Student: The target is an AAA family ATPase from Chloroflexota, possibly a single domain: MPGAVEPSHPRIAIVGPCGAGKSTLAAGLSARHFNAHQIAQEHSYVPNMWQVVSKPDILIYLDASFESCNQRKRLDWNLKDHAEQIHRLRHAREYCEIYILTDGLTPDEILTHAVQALEGLI

The starting minibinder is: SSPEEEFRKLLQKAFKKMYDEAKKKQGGKGLSDKKLEKKYQKMFDKDFEAQKDEYLEWVKDDQ

Co-folded model of the target and the binder:
Amino acid sequence: MPGAVEPSHPRIAIVGPCGAGKSTLAAGLSARHFNAHQIAQEHSYVPNMWQVVSKPDILIYLDASFESCNQRKRLDWNLKDHAEQIHRLRHAREYCEIYILTDGLTPDEILTHAVQALEGLI
Amino acid sequence: SSPEEEFRKLLQKAFKKMYDEAKKKQGGKGLSDKKLEKKYQKMFDKDFEAQKDEYLEWVKDDQ
């Protein structure tokens, strides 16, 4: 229909570096009946892979410093790996509607922030 | 016609654009055409395998 309104059940994509809590947030949002899925943009050579895969209505960017990722991650994680993931996320960072820095936050705090931000947009 | 083949076509288009830009940017100084093609084919294969299941999930949710 011409002049389409925003969907009443928006598709929500979640991106961010490894260790930022994407899968935990996706599960928490899904349990609250949001249509949320993560996209592995941090592993893609295509800068806008998140758009190629899904064309979501809302993009959530979960950020994490190298220090936070290093505390949570495998032994072979290093600064170059983190920086490459951040580079692959550059397009998503520019276009996200919701940005959450996860450093120092629990999964429940991240979920609470995401729900509050989503309710403000919907 | 399958969702996987549709994703393959989308990804092929994206990688063709990236390959063409990389070839132009190196301006004859860099990898031979064969080596550059091999590099981009490896990148494509990794992205295809890493992303296809997520694409399939999104296609289901759009219905």

Where do they meet?

Tutor: The binder's first helix lies against target V46 and M49. Its second runs from target loop residues S44 and Y45, past A40, to a patch around R11, H37 and V53. All structures and effects here are a model's predictions, plausible but unverified by measurement.

Student: Binder Y55 touches target V53, and binder W58 touches target R11, I12, A13, H37, I39, V53 and S54. Would Y55→V + W58→S be worth keeping?

Tutor: No, predicted binding declines sharply, and the binder has no reliable placement. Shrinking both aromatics probably leaves that patch uncovered. The starting design remains the parent, the best so far, on which each variant builds.

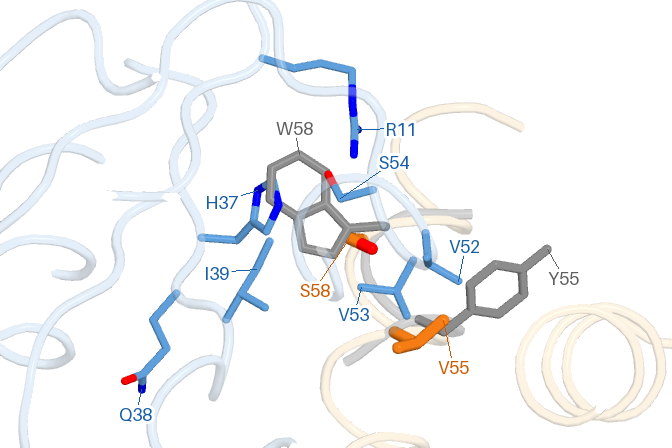
Y55→V + W58→S near target R11, H37, I39 and V53, with old side chains gray, new ones orange and target residues blue. Throughout, dashed lines are the polar contacts of just the one model drawn; the text counts only contacts that most of the models share.

Student: Binder L10 grazes target V52, and binder M18 rests on target Y45 and V46. Is L10→R + M18→L expected to increase affinity?

Tutor: Yes, an increase is expected, and this becomes the parent. R10 hydrogen-bonds to the target's V52 backbone, while L18 retains the contact with target V46. The new bond may help, though neither mutation is tested alone.

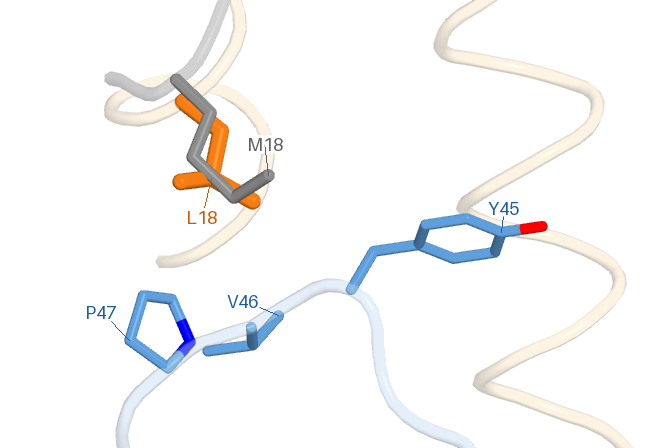
M18→L beside target Y45, V46 and P47.

Student: Binder Q51 touches target A40 and M49, hydrogen-bonding to the A40 backbone, while binder Y55 meets target V53. What is the impact of Q51→M + Y55→M?

Tutor: Predicted binding strength decreases. The methionines keep those neighbours and add target S54, but the backbone bond goes and first-helix contacts shift. Flexible chains may define the fit less well.

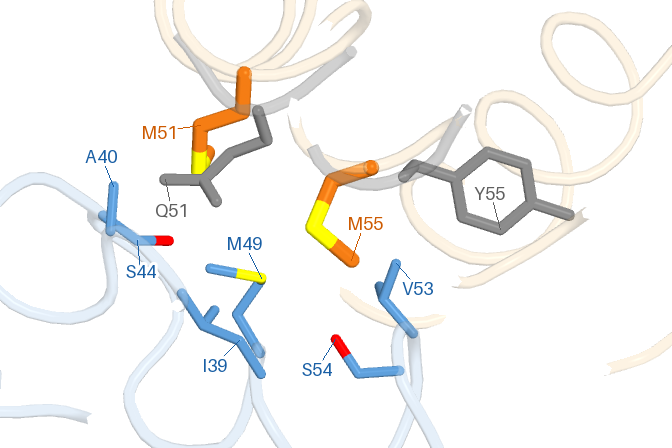
Q51→M + Y55→M near target A40, M49, V53 and S54.

Student: Binder K46 leans on target Y45. Is K46→L favourable?

Tutor: It is predicted to be neutral, so the parent stands. Leucine also touches that ring, perhaps much as lysine's hydrocarbon stem does.

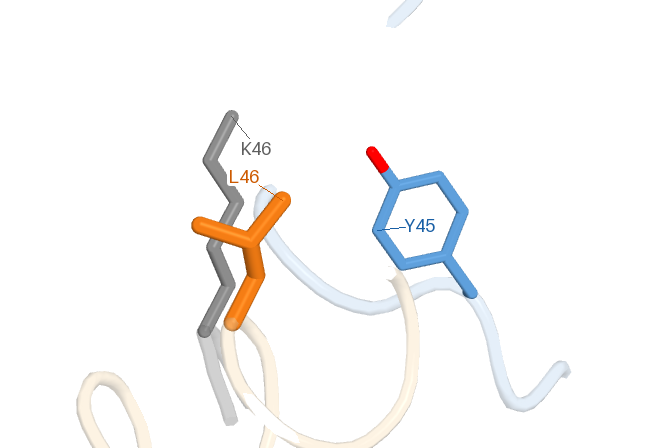
K46→L beside target Y45.

Student: Binder E57 only brushes target H37. Would E57→P hurt binding?

Tutor: Yes, it's predicted to hurt badly. Proline makes no lasting target contact, and binder D47 loses packing against target S44 and M49. Lacking a backbone amide hydrogen, proline probably distorts the second helix.

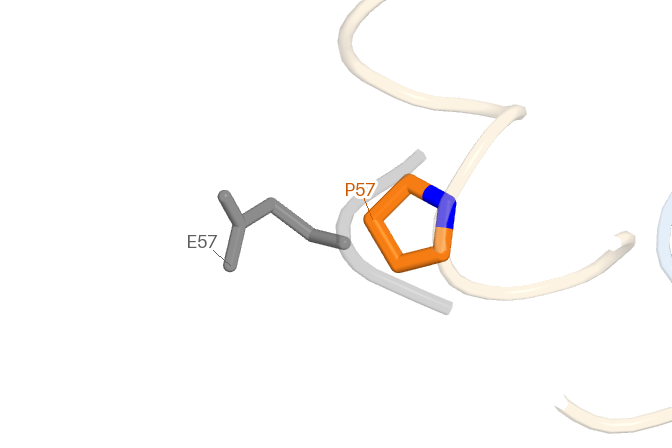
E57→P, with no target residue near enough to draw.

Student: Binder D47 hydrogen-bonds to target S44 and the Y45 backbone, and touches target M49. Would D47→A be worth adopting?

Tutor: No, modelled binding declines steeply. Alanine merely skims target M49, and binder Q51 loses its bond to target A40. A methyl group cannot accept hydrogen bonds, so the binder likely loses an anchor on the loop.

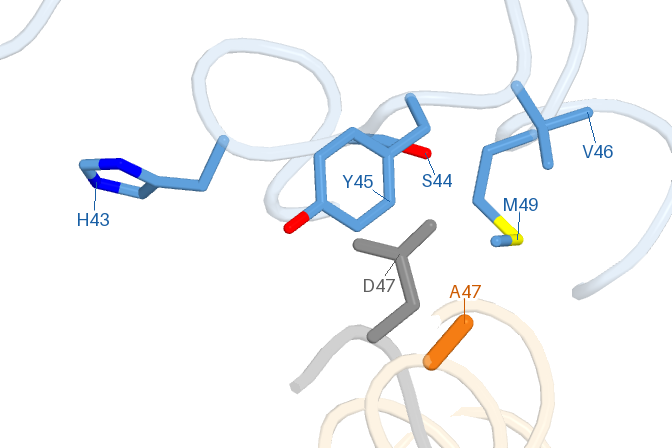
D47→A near target S44, Y45 and M49.

Student: Binder M43 touches target Y45, beside the loop bonds of binder D47. Should M43→Q + D47→N raise affinity?

Tutor: No, a large decrease is expected. No dependable complex emerges, and this pair alone cannot show which mutation is responsible.

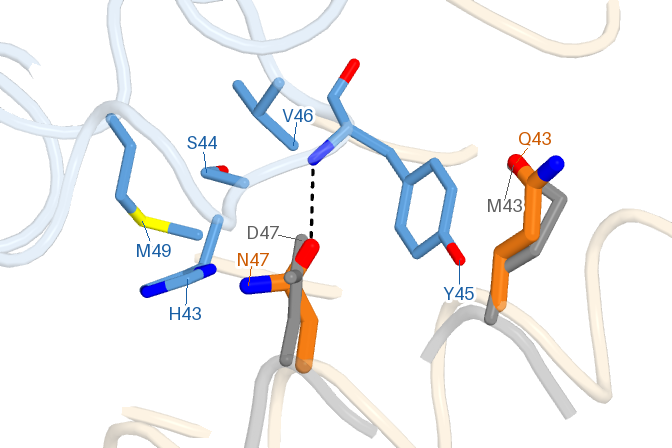
M43→Q + D47→N near target S44, Y45 and V46.

Student: What does D47→N alone do, given aspartate's bonds to target S44 and Y45?

Tutor: Computed binding strength drops greatly, again without a trustworthy pose, so this mutation suffices for a large loss. Asparagine is similar in size but uncharged, with a donor replacing an acceptor oxygen. The loop apparently prefers a carboxylate.

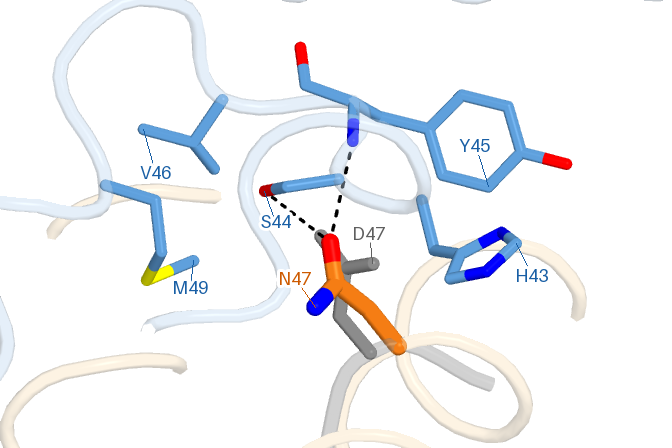
D47→N near target S44, Y45 and M49.

Student: Binder K46 touches target Y45, and binder Q51 bonds to the target's A40 backbone. Is K46→E + Q51→H favourable?

Tutor: Yes, the prediction is favourable, making this the parent. E46 hydrogen-bonds to target Y45, and binder D47 gains packing there. H51 sits against target A40 and M49 without the backbone bond, so that bond seems dispensable. Either mutation could supply the gain.

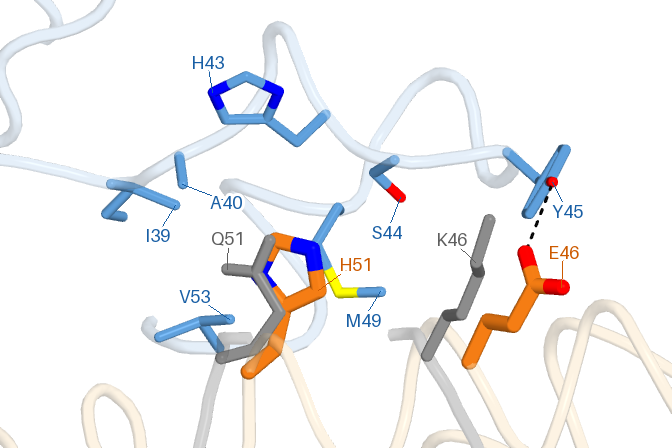
K46→E + Q51→H near target A40, Y45 and M49.

Student: Binder F7 contacts target M49, and binder W58 covers the patch around target H37. Would F7→H + W58→V hurt?

Tutor: Yes, it's predicted to hurt severely, leaving the placement uncertain. Losing tryptophan's broad ring is again a plausible cause, though the more polar histidine may contribute.

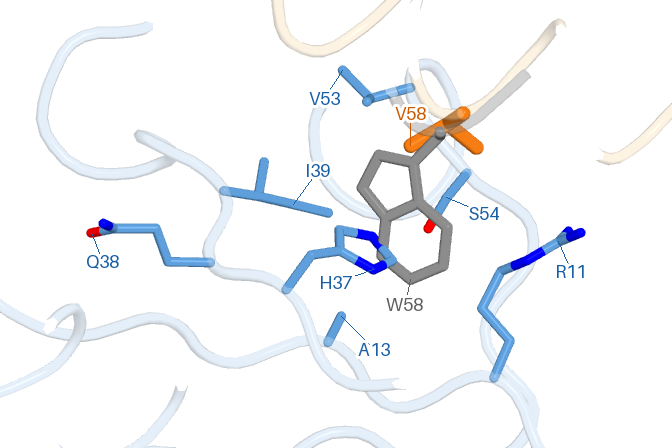
W58→V near target R11, H37, I39 and V53.

Student: Binder M43 and E46 both touch target Y45, the glutamate with a hydrogen bond. Would M43→L + E46→K be worth keeping?

Tutor: No, predicted binding declines. Both replacements still touch the tyrosine, but the hydrogen bond disappears. That loss, the reversed charge or leucine's branching could be responsible.

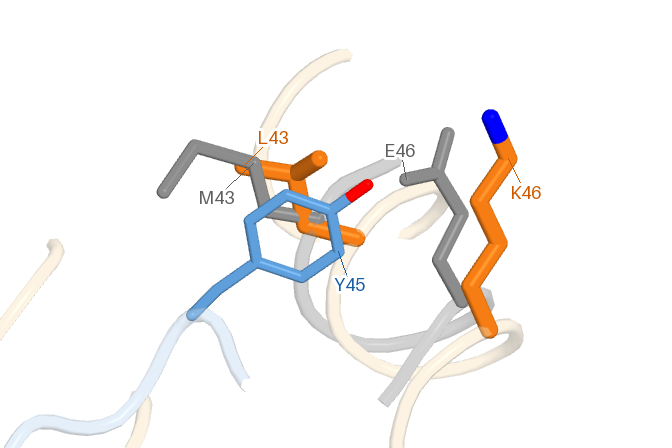
M43→L + E46→K beside target Y45.

Student: Binder L11 rests on target M49, and binder D62 forms a salt bridge with target R11. Is L11→E + D62→S expected to increase affinity?

Tutor: No, a large decrease is expected, with no convincing docked arrangement. Putting charge into a hydrophobic contact and removing the bridging acid could both be costly.

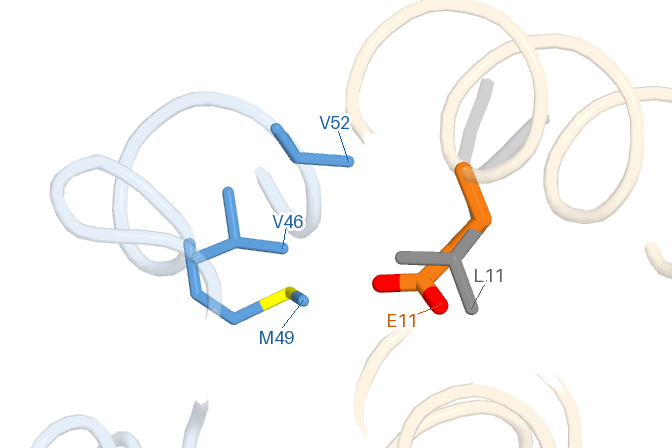
L11→E near target V46, M49 and V52.

Student: Returning to binder M43 and E46 against target Y45, what is the impact of M43→E + E46→D?

Tutor: Predicted binding strength is about the same, and the parent stays. E43 lies against the tyrosine, while the shorter D46 hardly reaches it. The hydrogen bond thus seems inessential, unless E43 compensates.

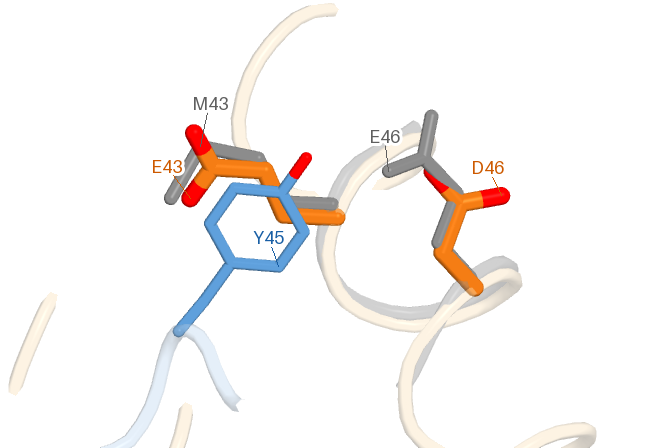
M43→E + E46→D beside target Y45.

Student: Binder A14 touches target V46, and binder D61 hydrogen-bonds to target H37. Is A14→L + D61→K favourable?

Tutor: No, it is modelled as unfavourable. L14 meets target V52 instead, and K61 bonds to target N35 while resting on H37. Binder L18 loses target V46, suggesting that the added bulk displaces the first helix, though lysine may share the blame.

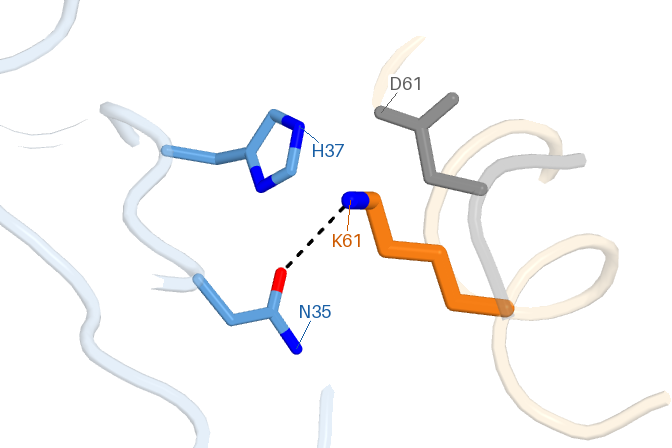
D61→K beside target N35 and H37.

Student: Would D47→S hurt, replacing the binder aspartate bonded to target S44 and Y45?

Tutor: Yes, it's predicted to hurt. Serine only grazes target Y45 and M49, and the loop bonds vanish. Its short, neutral side chain probably cannot stand in for the carboxylate.

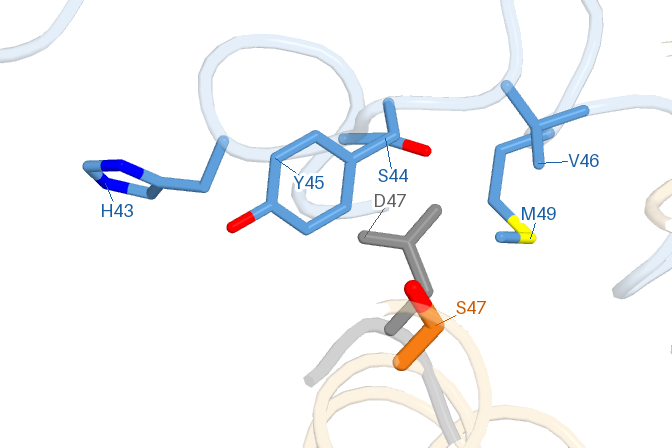
D47→S near target S44, Y45 and M49.

Student: Binder D47 holds that loop, while binder E54 touches target I39 and bonds to the target's A40 backbone. Would D47→W + E54→Y be worth adopting?

Tutor: No, computed binding falls drastically, and no pose is credible. Bulky aromatics likely fit poorly where acids meet the target backbone, although their separate effects are unknown.

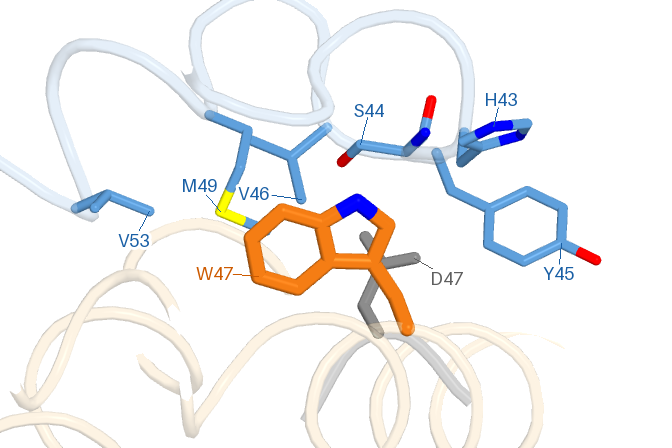
D47→W, overlaid on the parent's pose, near target S44, Y45 and M49.

Student: With binder D47 on the loop and binder E57 against target H37, should D47→L + E57→N increase affinity?

Tutor: No, a large decrease is expected. L47 touches target S44, Y45, V46 and M49 without hydrogen bonds, and N57 scarcely reaches target H37. Binder A14 and L18 lose target V46. Hydrophobic packing apparently cannot replace the loop bonds.

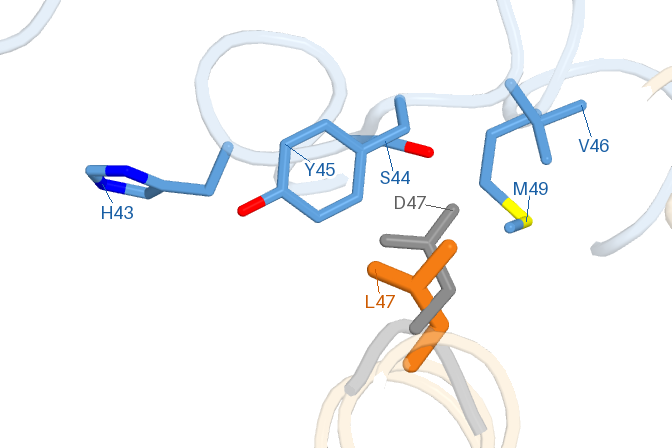
D47→L among target S44, Y45, V46 and M49.

Student: Binder A50 has no consistent target contact. How does A50→I affect binding?

Tutor: Predicted binding strength increases, and this becomes the parent. Isoleucine lightly touches target A40 and H43. Binder F7 gains target V53, while binder W58 loses target I39 and V53. It may fill a small gap, but these contacts do not clearly explain the gain.

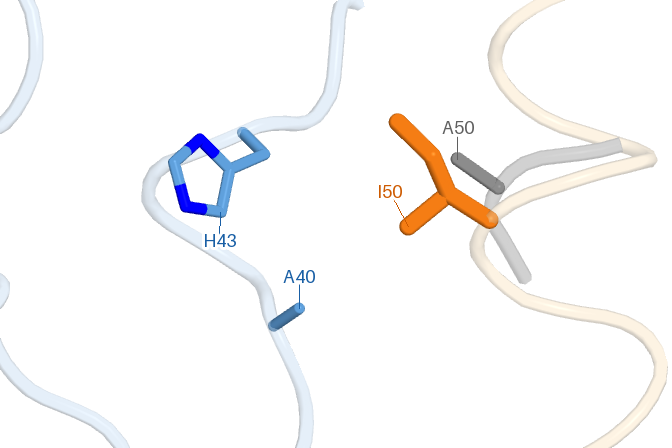
A50→I beside target A40 and H43.

Student: Binder D47 still bonds to the loop, and binder W58 touches target R11, I12, A13, H37 and S54. Is D47→V + W58→T favourable?

Tutor: No, the prediction is strongly unfavourable. V47 touches target Y45 and M49 without hydrogen bonds, and T58 retains only target S54. Both likely anchors are compromised, and both replacements are beta-branched, which helices tend to disfavour.

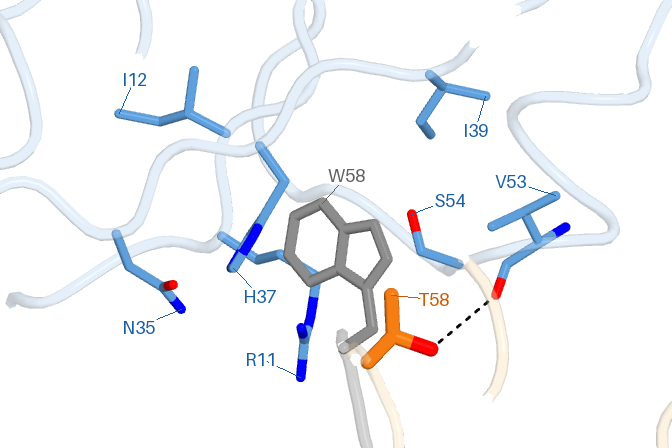
W58→T near target R11, H37 and S54.

Student: Which design comes out best overall?

Tutor: The one carrying L10→R + M18→L + K46→E + A50→I + Q51→H, which has a confidently modelled interface and is predicted to bind far better than the start: SSPEEEFRKRLQKAFKKLYDEAKKKQGGKGLSDKKLEKKYQKMFDEDFEIHKDEYLEWVKDDQ

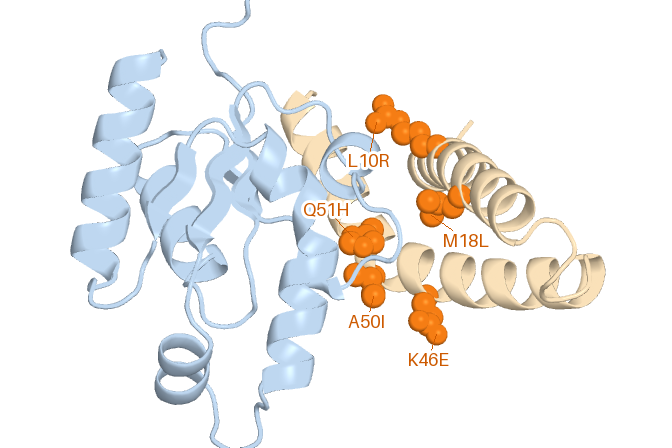
The final complex, with the target pale blue, the binder pale orange and mutated side chains as orange spheres.

Student: What does this target want from a binder?

Tutor: The predictions most clearly favour aspartate at binder position 47, bonding to target S44 and the Y45 backbone. They also favour tryptophan at 58 over target R11 and H37, although it is only ever replaced alongside another mutation.

Around these, the favoured design sets hydrophobic binder F7, L11, A14, F15, L18 and Y55 against target V46, M49 and V53. Binder E54, D61 and D62 supply acids for the target's A40 backbone, H37 and R11. On the binder, I50 helps by itself, while R10 with L18 and E46 with H51 are supported only as pairs. Positions 43 and 46 tolerate some variation.

The predictions argue against replacing binder D47, even with asparagine, and against proline within the second helix. On paired evidence, they also discourage shrinking binder W58, charging L11 or enlarging A14.